Engineer: The target is a thioredoxin-like protein from Serpentinicella, and the starting binder is an antibody Fv.
Target sequence: MNIKIFEVVCCKGGKLENILIRALEELQIKVDFEVINDIQSILNEGILSPPTLKINNKIYISGRLPSVEQVKEAILKAKEEI
Starting VH and VL: VH: EVQLQQSGPELVQPGASVKISCKTSGYNFKYSIIHWVKQSHGKSLEWIGGIAARNDDTSYKQSFKDKATLTVDKSSSTAYMELNSLTSEDSAVYYCATVSGIYWGQGTLVTVSA VL: DILLTQSPAILSVSPGERVSFSCRASQSIDNFLHWFQQRINGSPRLLIEYATTSLSGIPSRFSGSGSGTDFTLTINSVESEDIADYYCQQTDSDPYTFGSGTKLEIK

Folding the sequences together gives this model.
Amino acid sequence: MNIKIFEVVCCKGGKLENILIRALEELQIKVDFEVINDIQSILNEGILSPPTLKINNKIYISGRLPSVEQVKEAILKAKEEI
Amino acid sequence: EVQLQQSGPELVQPGASVKISCKTSGYNFKYSIIHWVKQSHGKSLEWIGGIAARNDDTSYKQSFKDKATLTVDKSSSTAYMELNSLTSEDSAVYYCATVSGIYWGQGTLVTVSA
Amino acid sequence: DILLTQSPAILSVSPGERVSFSCRASQSIDNFLHWFQQRINGSPRLLIEYATTSLSGIPSRFSGSGSGTDFTLTINSVESEDIADYYCQQTDSDPYTFGSGTKLEIK
Repeated sequence: MNIKIFEVVCCKGGKLENILIRALEELQIKVDFEVINDIQSILNEGILSPPTLKINNKIYISGRLPSVEQVKEAILKAKEEI
Repeated sequence: EVQLQQSGPELVQPGASVKISCKTSGYNFKYSIIHWVKQSHGKSLEWIGGIAARNDDTSYKQSFKDKATLTVDKSSSTAYMELNSLTSEDSAVYYCATVSGIYWGQGTLVTVSA
Repeated sequence: DILLTQSPAILSVSPGERVSFSCRASQSIDNFLHWFQQRINGSPRLLIEYATTSLSGIPSRFSGSGSGTDFTLTINSVESEDIADYYCQQTDSDPYTFGSGTKLEIK
């Protein structure tokens, strides 16, 4: 499972990153994830609407901060598609 | 189960330094963010800063930038906070916590005596 | 820095009473407001995250409400085990800040 989050942060511990960590804690899943928070890198990956959650090259959440529950649902759905 | 185990209480002289440890177990430390919180006598909770274990990136409250240094050791799943140039104003209980706020260490009492 | 003003400083109530804790932010923090309980000699315990969401294992008598600048923690029927200090925390902006706390006493 390949998790990428894209967000422009003004402060340490971006809001989407914190929500993802919380969701992974609740699911008790140990997976690696990448944080892409540089504007140039975000655009180079073709992401136009941060915050964005991308799992296995599929965008599950875009343009809004999700709830912890929405992130959990996205992770579980991506896990089923394997 | 997830545990954050902090080092024991410290009694130190003014001007000394102290290094508090926060050992995690049952937690995905590699991608964690560990926060540190000061609680002075009289119940104020004050955020000191945080550190992301994945890249050692840190953030500090401005008033703690010259007081506290946050580090991690990924091989032991342990976060550290060093407090330098201690004064009586640094006497407090210090907590580590995960960024979610769900898992907290038991606290470390630091007492700076004259 | 975002100031969180908690009121009152002390609540003294009888068992079974409904009690409400107020937390007011100096600017809008959306729903990035969290409520903690701290019993004597204990570490903070997260009760409510993102203003309204109760953590698993938190008694149903605890609820959170509000958004923006005005937030409330409510215990709809206080029990003796609820004797503690209660803190709000914001995570909207760096640095994260806590309110000064409200002490709950049971008569």
All the structures and rankings discussed here are computed, not measured.

Engineer: Numbering each chain sequentially, take VH Ile102→Glu first. Ile102, in CDR-H3, packs on the target's Arg22. What does an acid do there?

Analyst: The design ranks far worse than the starting template, which stays. The model finds no convincing placement for Glu102. An acid should suit an arginine, so the contacts don't explain this.

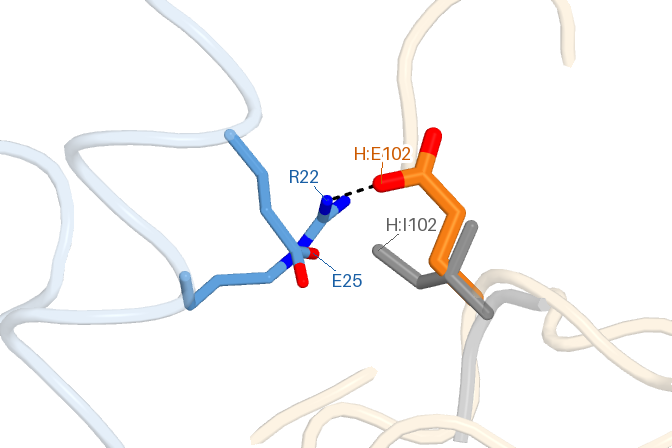
VH Ile102→Glu near the target's Arg22 and Glu25, with the old side chain gray, the new one orange and the target blue. Throughout, dashed lines are the polar contacts of just the one model drawn; the text counts only contacts that most of the models share.

Engineer: Next is VH Val99→Tyr, also in CDR-H3. What does the valine touch?

Analyst: Val99 packs on the target's Asn18 and Ile21. With tyrosine the design ranks far worse, and again no reliable pose emerges, so the template is unchanged. Tyrosine is much larger than valine, and its bulk may be hard to fit here.

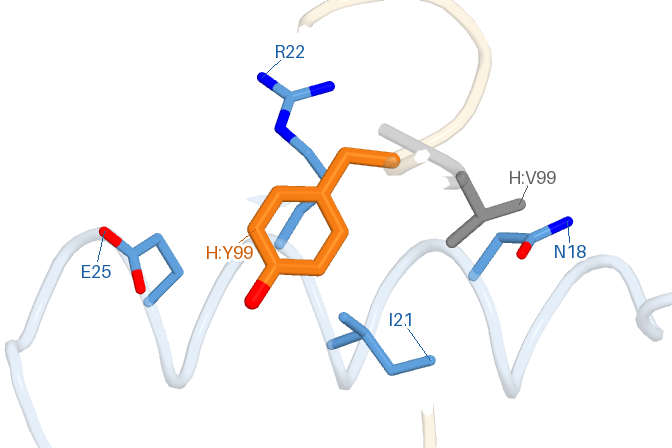
VH Val99→Tyr, drawn with the target's Asn18, Ile21, Arg22 and Glu25.

Engineer: Now the light chain: VL Leu55→Phe in CDR-L2. Leu55 makes only marginal contact with the target's Arg22. Does a bigger, aromatic side chain help?

Analyst: It ranks worse, and the template stands. Phe55 does pack on Arg22, so there is more contact but no predicted gain. The contacts don't say why.

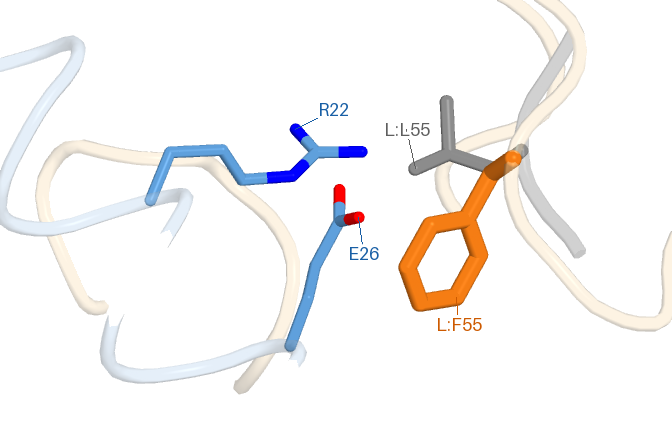
VL Leu55→Phe, drawn with the target's Arg22 and Glu26.

Engineer: Then a pair: VH Ile102→Trp / VL Tyr50→Phe. Ile102 packs on Arg22, while Tyr50, in CDR-L2, only grazes the target's Ile19 and Val68.

Analyst: That design ranks far worse, with no trustworthy pose, and isn't carried forward. Tryptophan's bulk may be a problem, but the much slimmer Glu102 fares as badly in this template, so size can't be the whole story. The pair also leaves each mutation's share unknown.

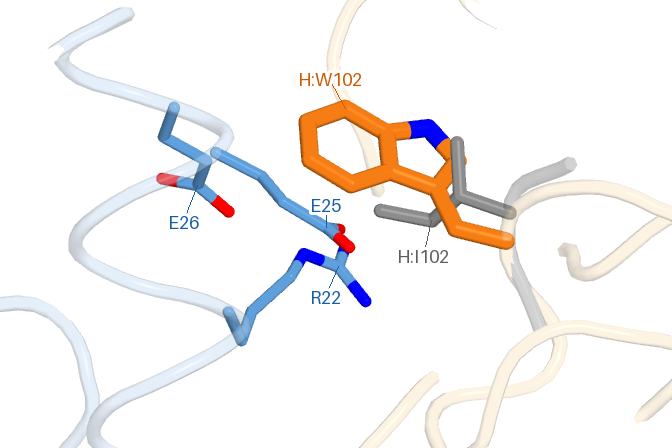
VH Ile102→Trp, drawn with the target's Arg22, Glu25 and Glu26.

Engineer: What about VH Tyr31→Gln in CDR-H1? The tyrosine packs on the target's Asp32 and Phe33.

Analyst: This one ranks better, and Gln31 enters the template. It packs on the same two residues. Glutamine is polar without being aromatic, which may suit a site beside an aspartate, though the listed contacts alone don't account for the gain.

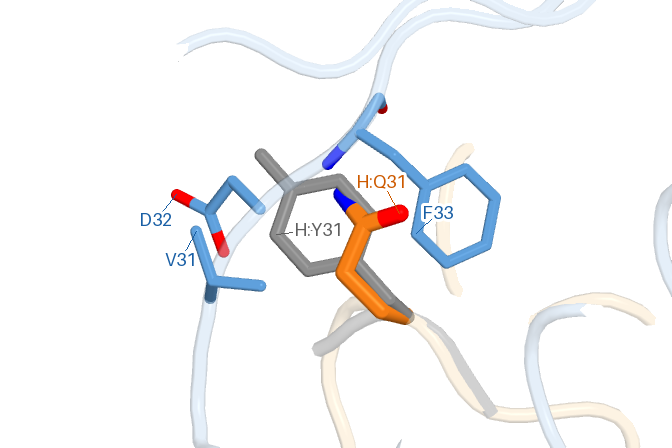
VH Tyr31→Gln, drawn with the target's Val31, Asp32 and Phe33.

Engineer: On that template, VH Ala52→Lys in CDR-H2. Does Ala52 do anything at the interface?

Analyst: It has no steady contact with the target in this template. The lysine design ranks better and becomes the new template. Lys52 forms a modelled salt bridge with the target's Glu17, a pairing of opposite charges that probably contributes.

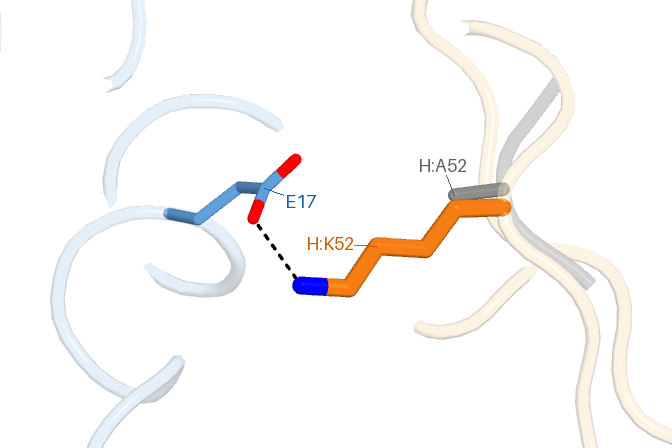
VH Ala52→Lys, drawn with the target's Glu17.

Engineer: VH Tyr27→Asn, in CDR-H1, comes next. Tyr27 both hydrogen-bonds to and packs on the target's Glu25.

Analyst: The design ranks worse, so Tyr27 stays. Asn27 gives up both contacts and merely skims the target's Lys30. The smaller side chain probably can't replace what the tyrosine does at Glu25.

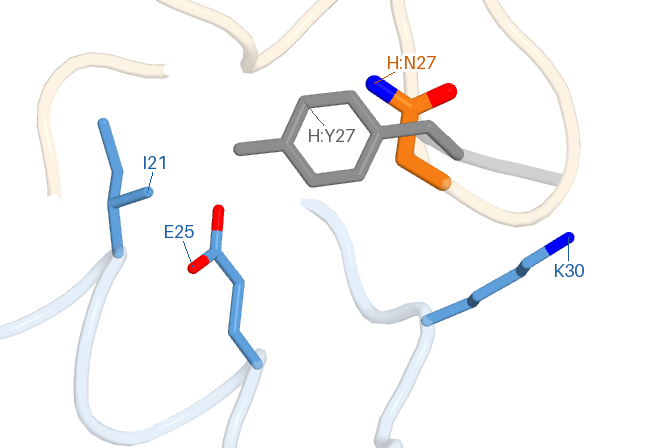
VH Tyr27→Asn, drawn with the target's Ile21, Glu25 and Lys30.

Engineer: And VL Thr91→Asp in CDR-L3, where the threonine has only slight contact with the target's Lys15?

Analyst: It ranks level with the template, which is kept. Asp91 gains a salt bridge with the target's Arg22, but VH Ile102 no longer packs on that arginine and VL Asp92 loses a salt bridge with Lys12. The gains and losses may roughly cancel.

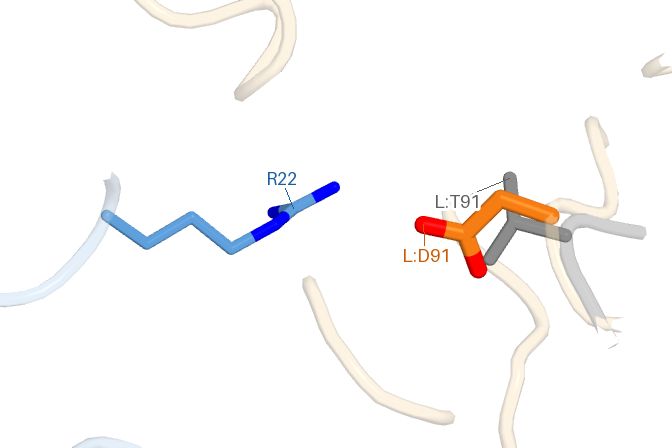
VL Thr91→Asp, drawn with the target's Arg22.

Engineer: Consider VH Tyr27→His / VL Phe32→Leu. Tyr27 holds Glu25 as before, and Phe32, in CDR-L1, packs on the target's Lys15 and Leu65.

Analyst: Far worse than the template, so neither mutation is kept. His27 loses both Glu25 contacts, as Asn27 does, and Leu32 keeps Lys15 but drops Leu65. Both losses could matter, and the pair can't separate them.

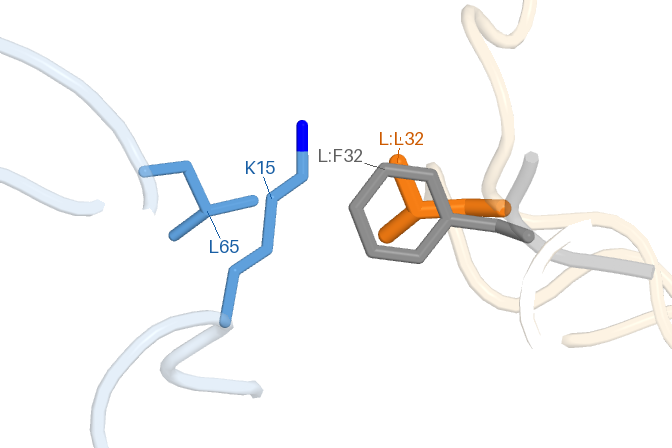
VL Phe32→Leu, drawn with the target's Lys15 and Leu65.

Engineer: VL Glu49→Lys reverses a charge. Glu49 is a framework residue that packs on and salt-bridges the target's Arg22, with the like-charged Glu26 nearby. Could lysine exploit Glu26 instead?

Analyst: It does form a salt bridge with Glu26, yet the design ranks far worse and the template holds. The modelled pose shifts, Lys49 sits near the like-charged Lys72 of the target, and the Arg22 salt bridge is gone. Losing that charge match is a likely part of the cost.

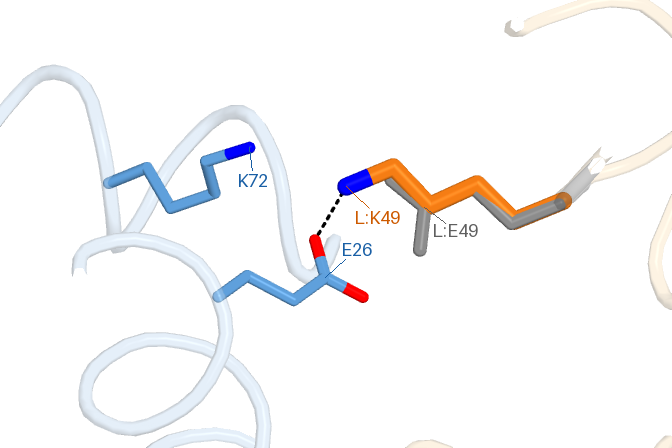
VL Glu49→Lys, with the old binder laid onto the new pose and the target's Glu26 and Lys72 drawn.

Engineer: Here VH Ile102→Glu returns, on the newer template and with a partner: VH Ile102→Glu / VL Leu55→Ile. Ile102 packs on Arg22, and Leu55 hardly reaches it.

Analyst: Now the design ranks better, and both mutations join the template. Glu102 packs on Arg22 and forms a salt bridge with it, while Ile55 touches it as lightly as Leu55 did. The opposite charges probably help. Still, Glu102 alone fails in the starting template, so its value seems to depend on the surrounding sequence, and the share due to Ile55 is unknown.

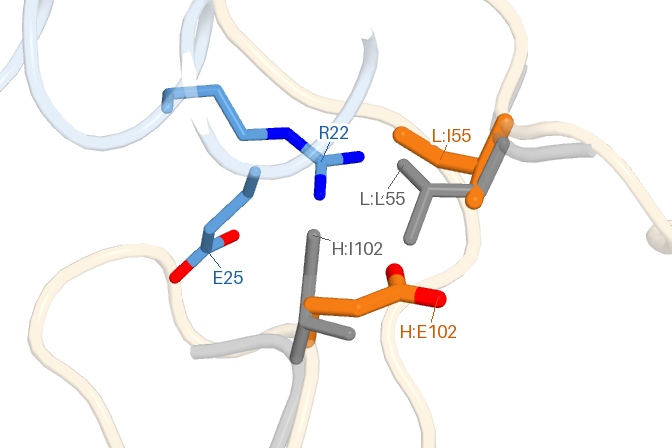
VH Ile102→Glu / VL Leu55→Ile, drawn with the target's Arg22 and Glu25.

Engineer: Try VH Lys52→Asp / VH Glu102→Phe on that. Lys52 packs on and salt-bridges Glu17; Glu102 does the same with Arg22.

Analyst: It ranks far worse and is dropped. Asp52 sits close to Glu17 with the same charge, and Phe102 still packs on Arg22 but can't form a salt bridge. Two charge pairings vanish together, which may explain the fall without showing which matters more.

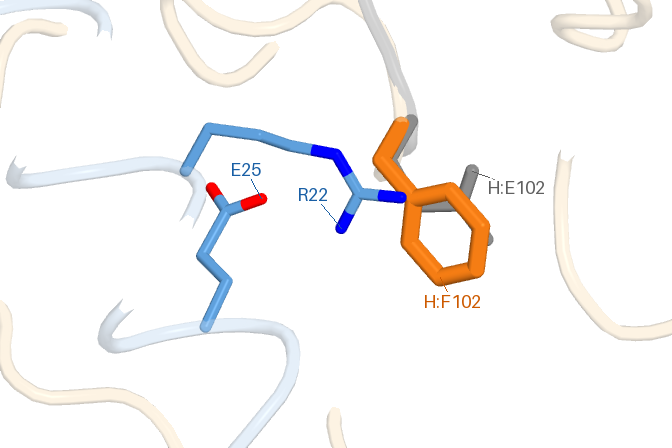
VH Glu102→Phe, drawn with the target's Arg22 and Glu25.

Engineer: What of VH Ile33→Tyr / VH Ser100→Asn? Ile33, in CDR-H1, packs on Glu17 and Ile21. Ser100, in CDR-H3, packs on Arg22 and hydrogen-bonds to Glu25.

Analyst: There is no real change in rank, so the template remains. Tyr33 packs on the target's Gly13 instead, and Asn100 keeps Arg22 but loses the hydrogen bond to Glu25. VL Tyr50 now packs on Ile19, and VH Val99 on Arg22, which may offset the losses.

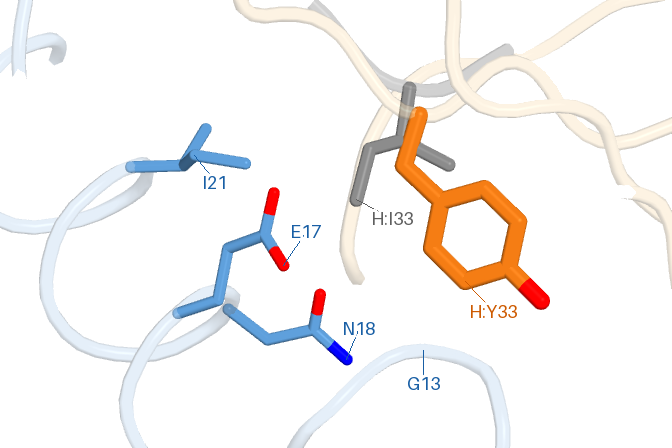
VH Ile33→Tyr, drawn with the target's Gly13, Glu17, Asn18 and Ile21.

Engineer: And VH Ser100→Ala by itself, with the same serine contacts at stake?

Analyst: Far worse, and Ser100 stays. Ala100 still packs on Arg22, but its side chain can't hydrogen-bond to Glu25. That can't be the full reason, since the Asn100 pair loses the same bond at no cost. Here VH Tyr103 also stops packing on Glu25, and VH Ile33 on Glu17.

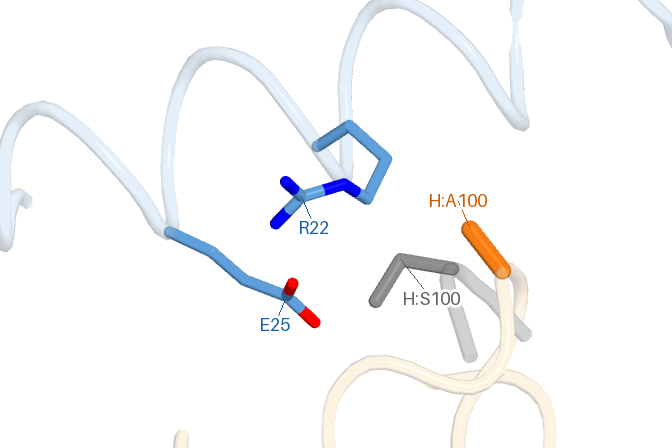
VH Ser100→Ala, drawn with the target's Arg22 and Glu25.

Engineer: VH Ile34→Met / VL Asp94→Pro, then. Ile34, in CDR-H1, has no steady target contact, and Asp94, in CDR-L3, only brushes Lys12.

Analyst: This design ranks worse, leaving the template as it is. Met34 also makes no steady contact, and Pro94 just brushes the target's Cys11. The clearer change is elsewhere: VH Tyr27 loses its contacts with Glu25, which may be what hurts. Which mutation causes that isn't resolved.

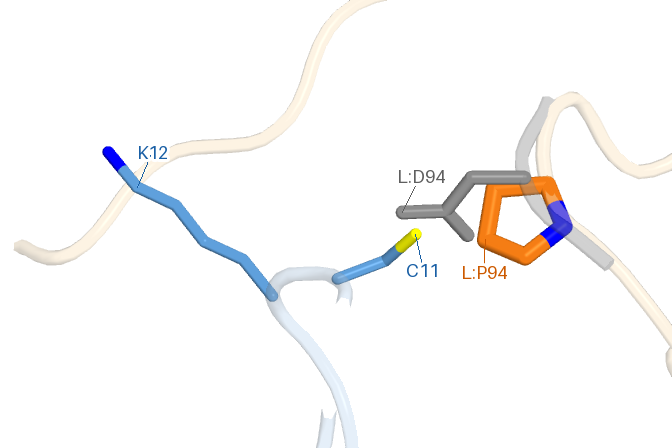
VL Asp94→Pro, drawn with the target's Cys11 and Lys12.

Engineer: Which design is best overall, and how does it compare with the start?

Analyst: It is the template carrying VH Tyr31→Gln, VH Ala52→Lys, VH Ile102→Glu and VL Leu55→Ile. It ranks far better than the start, with a confidently predicted interface.
Final VH and VL: VH: EVQLQQSGPELVQPGASVKISCKTSGYNFKQSIIHWVKQSHGKSLEWIGGIKARNDDTSYKQSFKDKATLTVDKSSSTAYMELNSLTSEDSAVYYCATVSGEYWGQGTLVTVSA VL: DILLTQSPAILSVSPGERVSFSCRASQSIDNFLHWFQQRINGSPRLLIEYATTSISGIPSRFSGSGSGTDFTLTINSVESEDIADYYCQQTDSDPYTFGSGTKLEIK

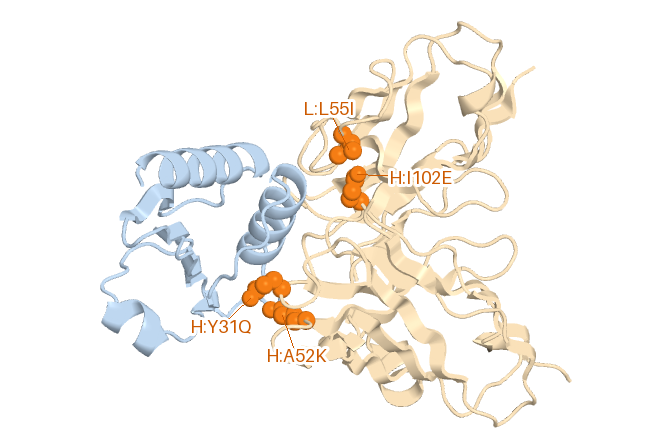
The whole final complex, target pale blue and binder pale orange, with the side chains that differ from the start as orange spheres.

Engineer: So what does this target want from a binder?

Analyst: The predictions favor matching its charges. Arg22 wants acids: VL Glu49 should stay, since lysine there ranks far worse, and VH Glu102 works in the later template, though not in the starting one. Glu17 wants a base, so VH Lys52 is favored; aspartate there fails, though only tested in a pair.

Around Glu25, VH Tyr27 is worth keeping, as every design that loses its contacts ranks worse. VH Ser100 beats alanine clearly, while asparagine is tolerated alongside Tyr33. At VH 31, polar glutamine is preferred to tyrosine.

For the nonpolar contacts, keep VH Val99 compact and avoid tyrosine there. VL Phe32 looks useful against Lys15 and Leu65, though its replacement was only tried in a pair. At VL 55, avoid phenylalanine: extra contact with Arg22 doesn't guarantee a better rank.